User: What is the target, and where does this nanobody sit on it?

Target sequence: MTFDLASDLRAVPCILMRGGTSRGPFFLASDLPADIAARDRVLLAAMGSPDPRQIDGLGGAHPLTSKAGIVAPDTSGQADLAFTFAQLQPHADTVDTTPNCGNMLAAVVPFAIESGLIRPGADTTRVRVLTRNTGMLCDITVPTPGV

Starting nanobody: QVQLVESGGGLVQAGGSLRLSCAASGRTDIILTVGWFRQAPGKEREIVGAIRLTNGDTYYADSVRGRVTISRDYAQNTVYLQMNSLKPEDTAVYYCAAAKFIIVDDDIKPSDFDYWGQGTQVTVSS

Structure prediction before any mutation:
């Protein structure tokens, strides 16, 4: 056995988050390949697509449970964070970043705190988020009491 | 992996102005917040102000509010501290510091910062 067996299995940090009625893994963009095709292969593998049962991944064998979020610091000067929503399908080898997802957007700031991108405020945390799918700016405030 | 170098310190008369520079080199892409701190003899290091490099939002401590401005030159990886109406109590060693995360709170502490410069002396004579 060589640890090129580790090249058949790659650890990518993520946090499984709930946003509204949606849930899915959230990733720091810095933990994913910069190349979009390579990034999408990581997302497909993580979700277990293509496979209708998604047995080898985090997907729930339904489009509603085949969603992922990607979060980065914003580099455009407009916001604190940039968010990319990724829609996957159990059966398909496609990653669709055209649509937005307001439910998954709700998890962006909690994820950024858990992942160490943001040190939260004492009572509330207000963060500006750029949605890369649609180019919209969102001001999000979450309660952070006792932090 | 990140180096910070302060410059621009010196002796200035009360009421005068001074601009400090913090030049960053190395892995500057990982830096999300820059802070300016100062330490007078016998005192603890205290925040002067900070800037979020993502959106340019600034914070200033109450003791210096209205007299200082933090700005950046993104192309040169440099952050500035402009100090006006200087007072003898502004005499201190001034440090720039950088953090790998965004700080959204007014309670900014030295322990929040991952990288530090060597400091530059500012002396305000009465």

Advisor: The target is a bacterial 4-oxalomesaconate tautomerase, possibly a single domain of it. The site is a patch of strands and loops around target P73, A79, D80 and L117 to A122. The binder's CDR1 touches P73, CDR2 meets A79 and D80, and CDR3 runs along the remaining stretch. All structures and outcomes here are computed predictions, with no experiment to confirm them.

User: What happens with V to M at position 34 and K to R at position 109 of the binder?

Advisor: The modelled interface holds steady, so the starting design remains the parent, the design on which variants are built. Neither residue at 34 keeps contact with the target. Binder K109 sits near the similarly positive target R119, and arginine keeps that charge while only grazing it. Binder T54 gains a hydrogen bond to target D80, without evident benefit.

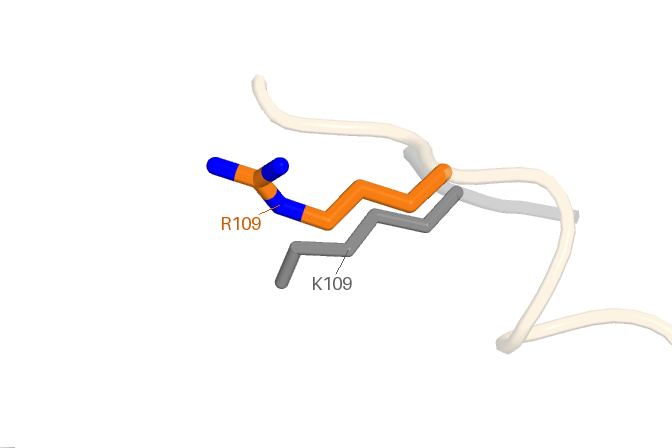
K to R at position 109, with the old side chain gray and the new orange; target residues, blue in other close-ups, are too distant to appear. The close-ups each come from a single predicted structure, whose polar contacts are dashed; only those that persist from model to model count as bonds in the text.

User: What about L to F at position 32, T to V at 54, D to S at 57 and D to W at 112?

Advisor: The modelled interface deteriorates, and the parent stays. Binder F32 and V54 still rest against target P73 and D80 respectively, and position 57 stays uninvolved. W112 touches target R119 without the former salt bridge, and binder D107 loses its backbone hydrogen bond to that arginine. No single substitution can be blamed.

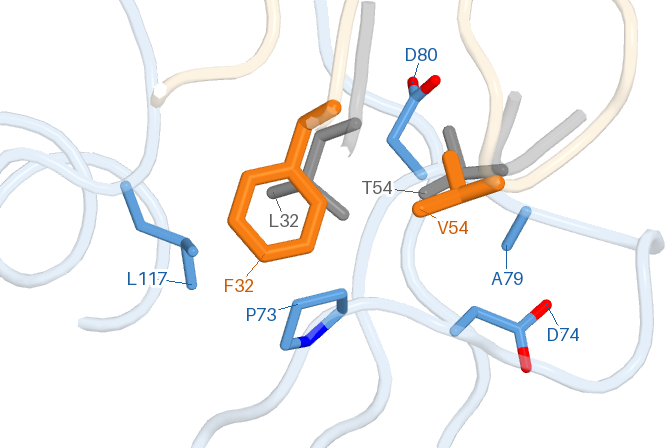
T to V at position 54 and L to F at 32, with target P73, D80 and L117.

User: And I to S at position 30 with F to Y at 101?

Advisor: The modelled interface is essentially unchanged, so neither is kept. Position 30 makes no lasting contact, and binder Y101 lies against target L117 and R119 as phenylalanine does. Binder D107 again loses its bond to R119, which suggests that bond matters little.

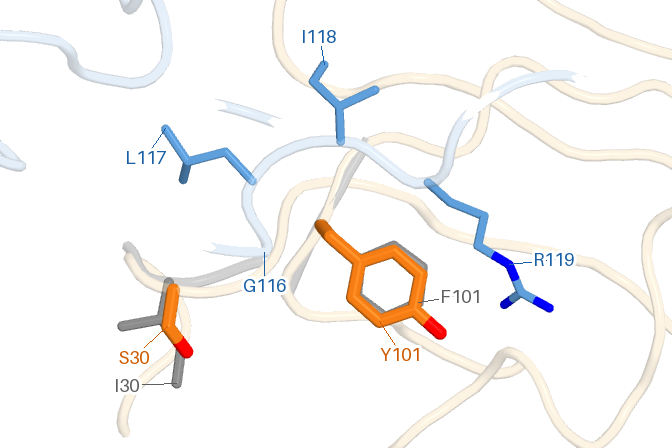
F to Y at position 101 and I to S at 30, with target G116 to R119.

User: How about R to P at position 52 and I to E at 102?

Advisor: The modelled interface deteriorates sharply, and both are dropped. In the parent, R52 forms a salt bridge with target D80, while I102 touches target D80 and I118 and pairs its backbone with L117 and R119. The variant cannot be placed reliably. Removing a positive partner for D80 while bringing a negative charge beside it is a plausible cause.

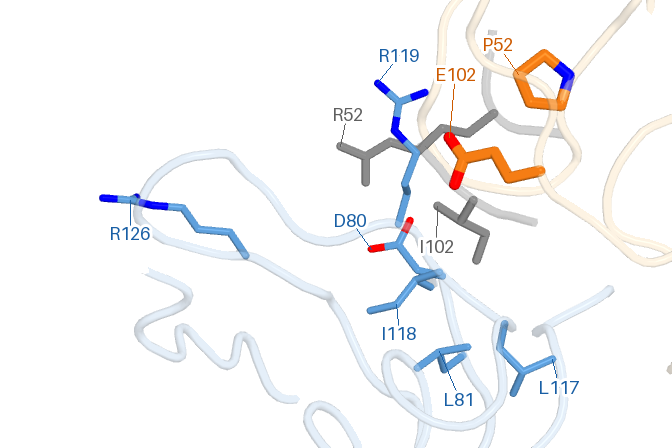
I to E at position 102 and R to P at 52, with target D80, L117, I118 and R119.

User: What do F to S at position 101 and V to I at 104 do?

Advisor: They improve the modelled interface, and this variant becomes the parent. Binder S101 gives up the ring's contact with target L117, keeps R119 and hydrogen-bonds to the backbone of G116. Where binder V104 touches target I118 and P120, I104 reaches P120, G121 and T125 and pairs backbones with R119. Both the small hydroxyl group and the longer hydrophobic side chain may help.

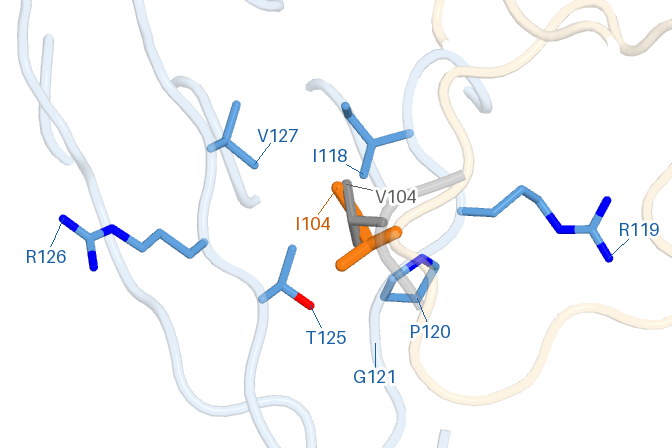
V to I at position 104, with target I118 to G121 and T125.

User: What follows from T to Y at position 54 and K to E at 100?

Advisor: The modelled interface deteriorates, leaving the parent in place. Position 100 only brushes target G116 either way. Binder Y54 lies against target P73 and D74 instead of D80, and binder N55 loses its contacts with target A79 and D80. Binder I102 also trades D80 for P73, so the large ring may be shifting the nanobody.

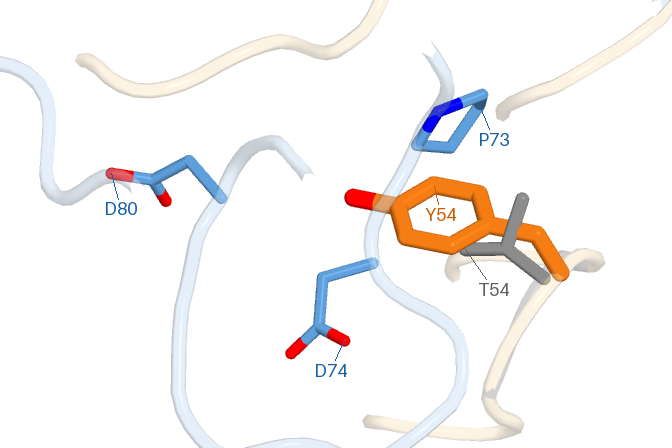
T to Y at position 54, with the old binder overlaid on the new pose, beside target P73, D74 and D80.

User: And L to R at position 32 with S to P at 111?

Advisor: There is a large deterioration in the modelled interface, so neither carries forward. Binder R32 still touches target P73, P111 turns a glancing contact with target R119 into a backbone hydrogen bond, and binder I104 loses target G121. These small changes do not explain so large a decline.

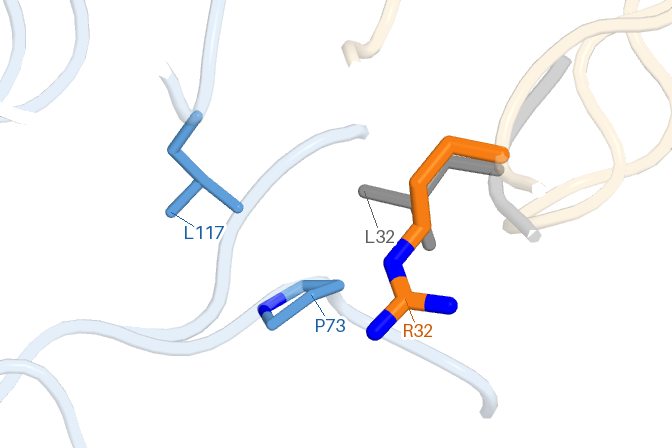
L to R at position 32, with target P73 and L117.

User: What about T to P at position 54 and D to L at 112?

Advisor: The modelled interface improves, giving a new parent. Binder P54 rests on target D80 as threonine does. L112 hardly reaches target R119, giving up the aspartate's salt bridge and backbone hydrogen bond, which therefore seem dispensable. The contacts do not explain the gain, though proline might steady CDR2.

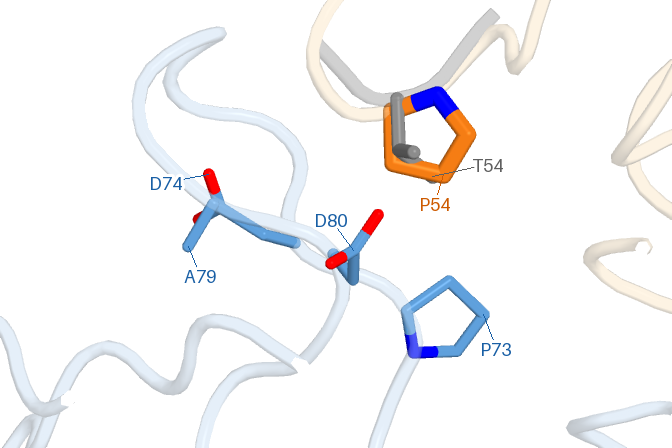
T to P at position 54, with target P73, D74, A79 and D80.

User: How does a variant fare with R to S at position 52, P to T at 54, S to A at 101 and I to V at 104?

Advisor: Its modelled interface deteriorates greatly, and the parent stands. Binder S52 loses the salt bridge to target D80, although T54 still touches that residue. Binder A101 lacks the hydroxyl that bonds to target G116. V104 keeps target T125 and the backbone bond to R119, but no longer packs against I118, R119 or G121. Any of these losses may contribute.

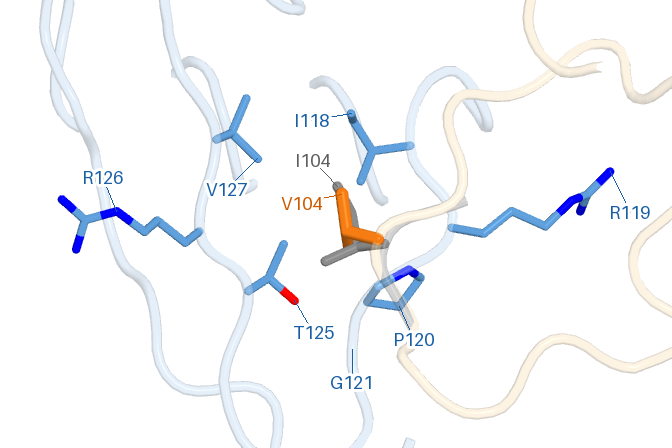
I to V at position 104, with target I118, R119, G121 and T125.

User: What if I to V at position 104 comes with S to E at 111?

Advisor: The modelled interface stays about level, and the parent is retained. Binder V104 sheds the same packing as before, while position 111 has no stable contact in either form. Valine thus seems tolerated, which points to the other substitutions in the previous variant.

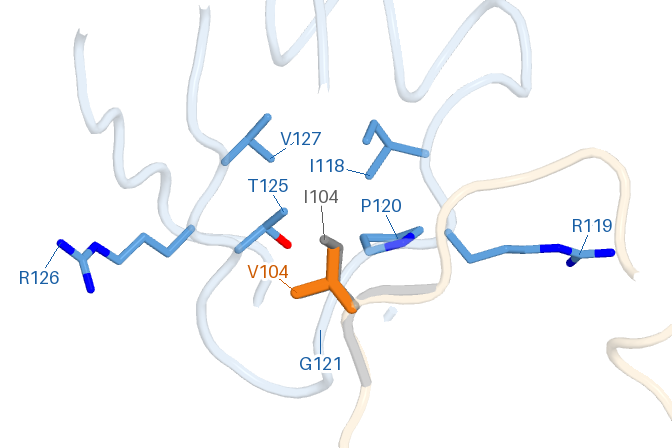
I to V at position 104, beside target I118 to G121 and T125 to V127.

User: And P to T at position 54 with I to V at 104?

Advisor: Here the modelled interface deteriorates, so the parent stays. Binder V104 behaves as before, and T54 adds a hydrogen bond to target D80 while still touching it. Since valine appears tolerated, losing proline is the likelier cause, and its rigidity may be worth more than that bond.

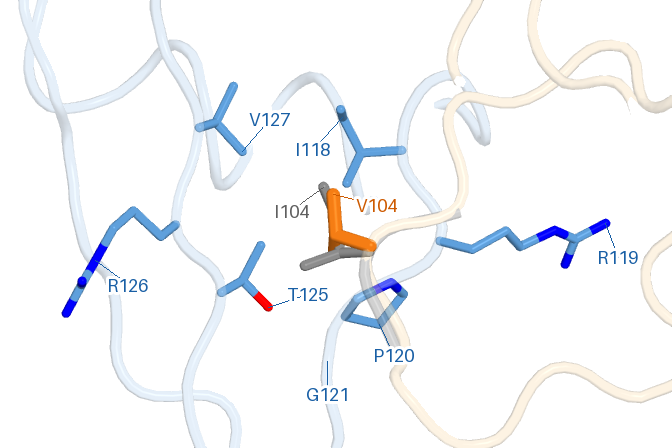
I to V at position 104, near target R119, G121 and T125.

User: What comes of P to V at position 54 and I to F at 103?

Advisor: The modelled interface deteriorates, and neither is adopted. Binder position 54 moves from target D80 to P73, and F103 loses isoleucine's contact with target R119. Binder N55 leaves target A79 and D80 for T75, and binder I104 loses its backbone bond to R119. Either substitution could drive this rearrangement.

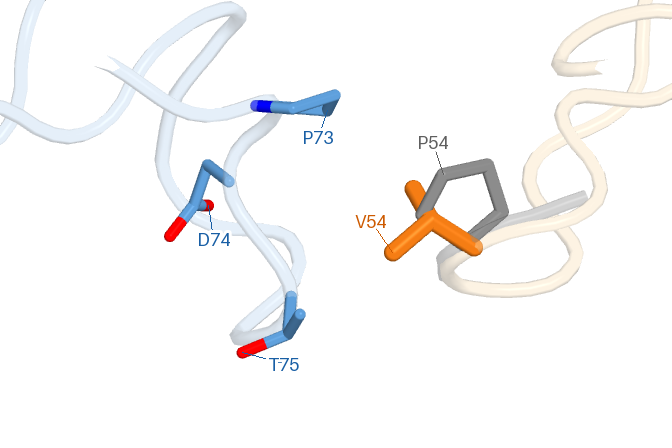
P to V at position 54, with the old binder overlaid on the new pose, beside target P73, D74 and T75.

User: How about P to T at position 54 with S to Y at 101?

Advisor: The modelled interface deteriorates again, and the parent remains. Binder T54 keeps target D80 and adds a backbone bond to G77. Y101 exchanges the hydrogen bond to target G116 for contact with L117, and binder I103 loses target R119. The result fits a preference for proline, leaving tyrosine's share unclear.

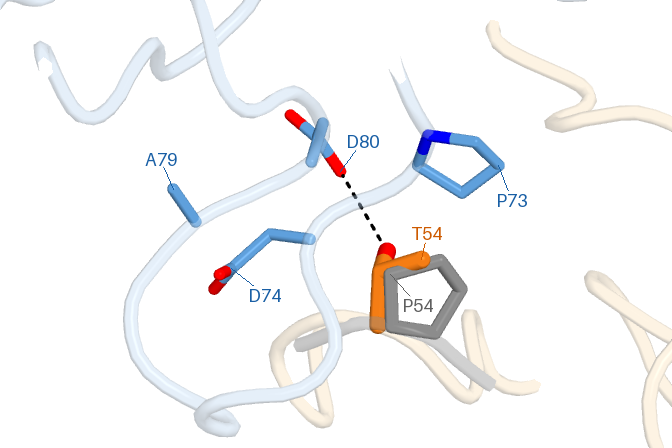
P to T at position 54, with target P73, D74, A79 and D80.

User: What about R to Y at position 52 and I to F at 104?

Advisor: The modelled interface deteriorates severely, so both are discarded. Binder F104 spreads to target D80, P120 and V127, but Y52 makes no lasting contact in place of the salt bridge. Binder P54 and N55 also let go of target D80. Broader packing at 104 apparently cannot make up for CDR2 disengaging, and might even displace it.

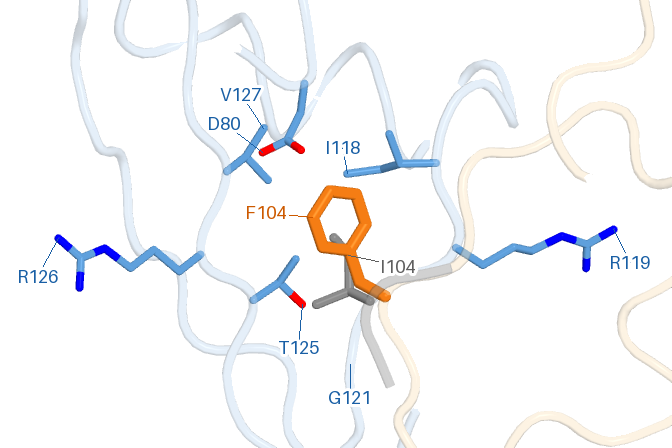
I to F at position 104, with target D80, I118, T125 and V127.

User: And I to L at position 103, D to N at 105, D to N at 107 and S to E at 111?

Advisor: Together they improve the modelled interface and pass into the parent. Binder L103 keeps target R119, N105 loses target G121, and E111 stays out of contact. Position 107, previously unengaged, now touches target G121 and A122 and hydrogen-bonds to the backbone of P120, plausibly because an amide can donate to a carbonyl where aspartate cannot. Binder D106 gains a bond to the target A122 backbone, while I104 loses its bond to target R119. No substitution can be credited alone.

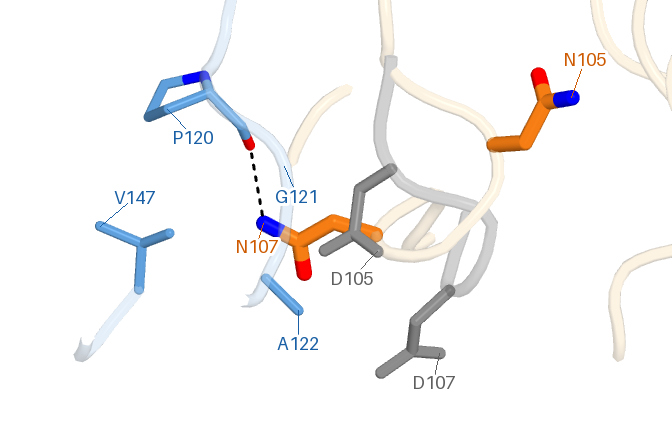
D to N at positions 107 and 105, with target P120, G121 and A122.

User: What happens with L to F at position 32 and I to L at 102?

Advisor: The modelled interface deteriorates steeply, and the parent is kept. Binder F32 touches target L117 as well as P73. L102 keeps its backbone bonds but leaves target D80 and L81 for P73, and binder R52 and P54 lose their packing against D80. Altered side-chain shape at either position may push CDR2 out of place.

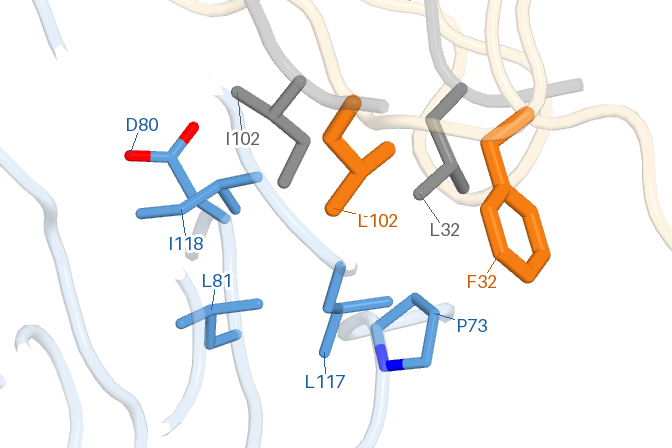
I to L at position 102 and L to F at 32, with target P73, D80, L81, L117 and I118.

User: Which design comes out best overall?

Advisor: It is the one carrying P54, S101, L103, I104, N105, N107, E111 and L112. Its modelled interface is greatly improved over the start and is predicted with confidence.

Its sequence: QVQLVESGGGLVQAGGSLRLSCAASGRTDIILTVGWFRQAPGKEREIVGAIRLPNGDTYYADSVRGRVTISRDYAQNTVYLQMNSLKPEDTAVYYCAAAKSILINDNIKPELFDYWGQGTQVTVSS

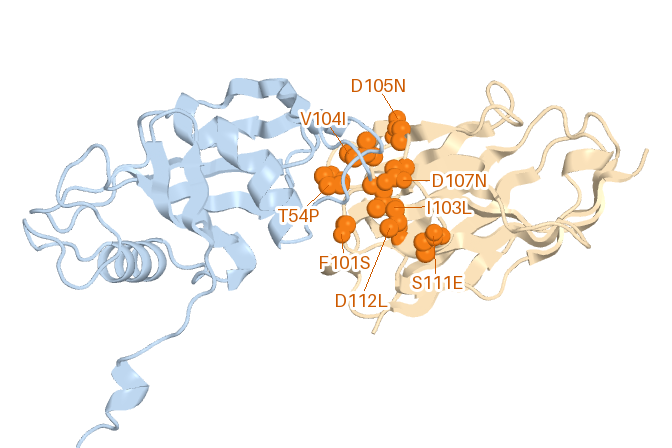
The whole final complex, with the target pale blue, the binder pale orange and side chains that differ from the start as orange spheres.

User: What does this target want from a binder?

Advisor: The predictions favor a CDR2 gathered around target D80, with arginine at 52 for the salt bridge, proline at 54 for packing and asparagine at 55 for a hydrogen bond. In CDR3 they favor aliphatic side chains at 102 to 104, with I102 pairing its backbone with target L117 and R119, and either isoleucine or valine at 104. Small polar binder residues flank these, as S101, D106 and N107 bond to the target backbone at G116, A122 and P120 respectively. Binder L32 covers target P73.

The predictions argue against replacing binder R52, P54 or I102, enlarging L32, or placing phenylalanine at 103 or 104, although each of these appears only alongside other substitutions. A salt bridge to target R119 seems unnecessary, and extra contacts elsewhere do not appear to compensate for pulling CDR2 away from target D80.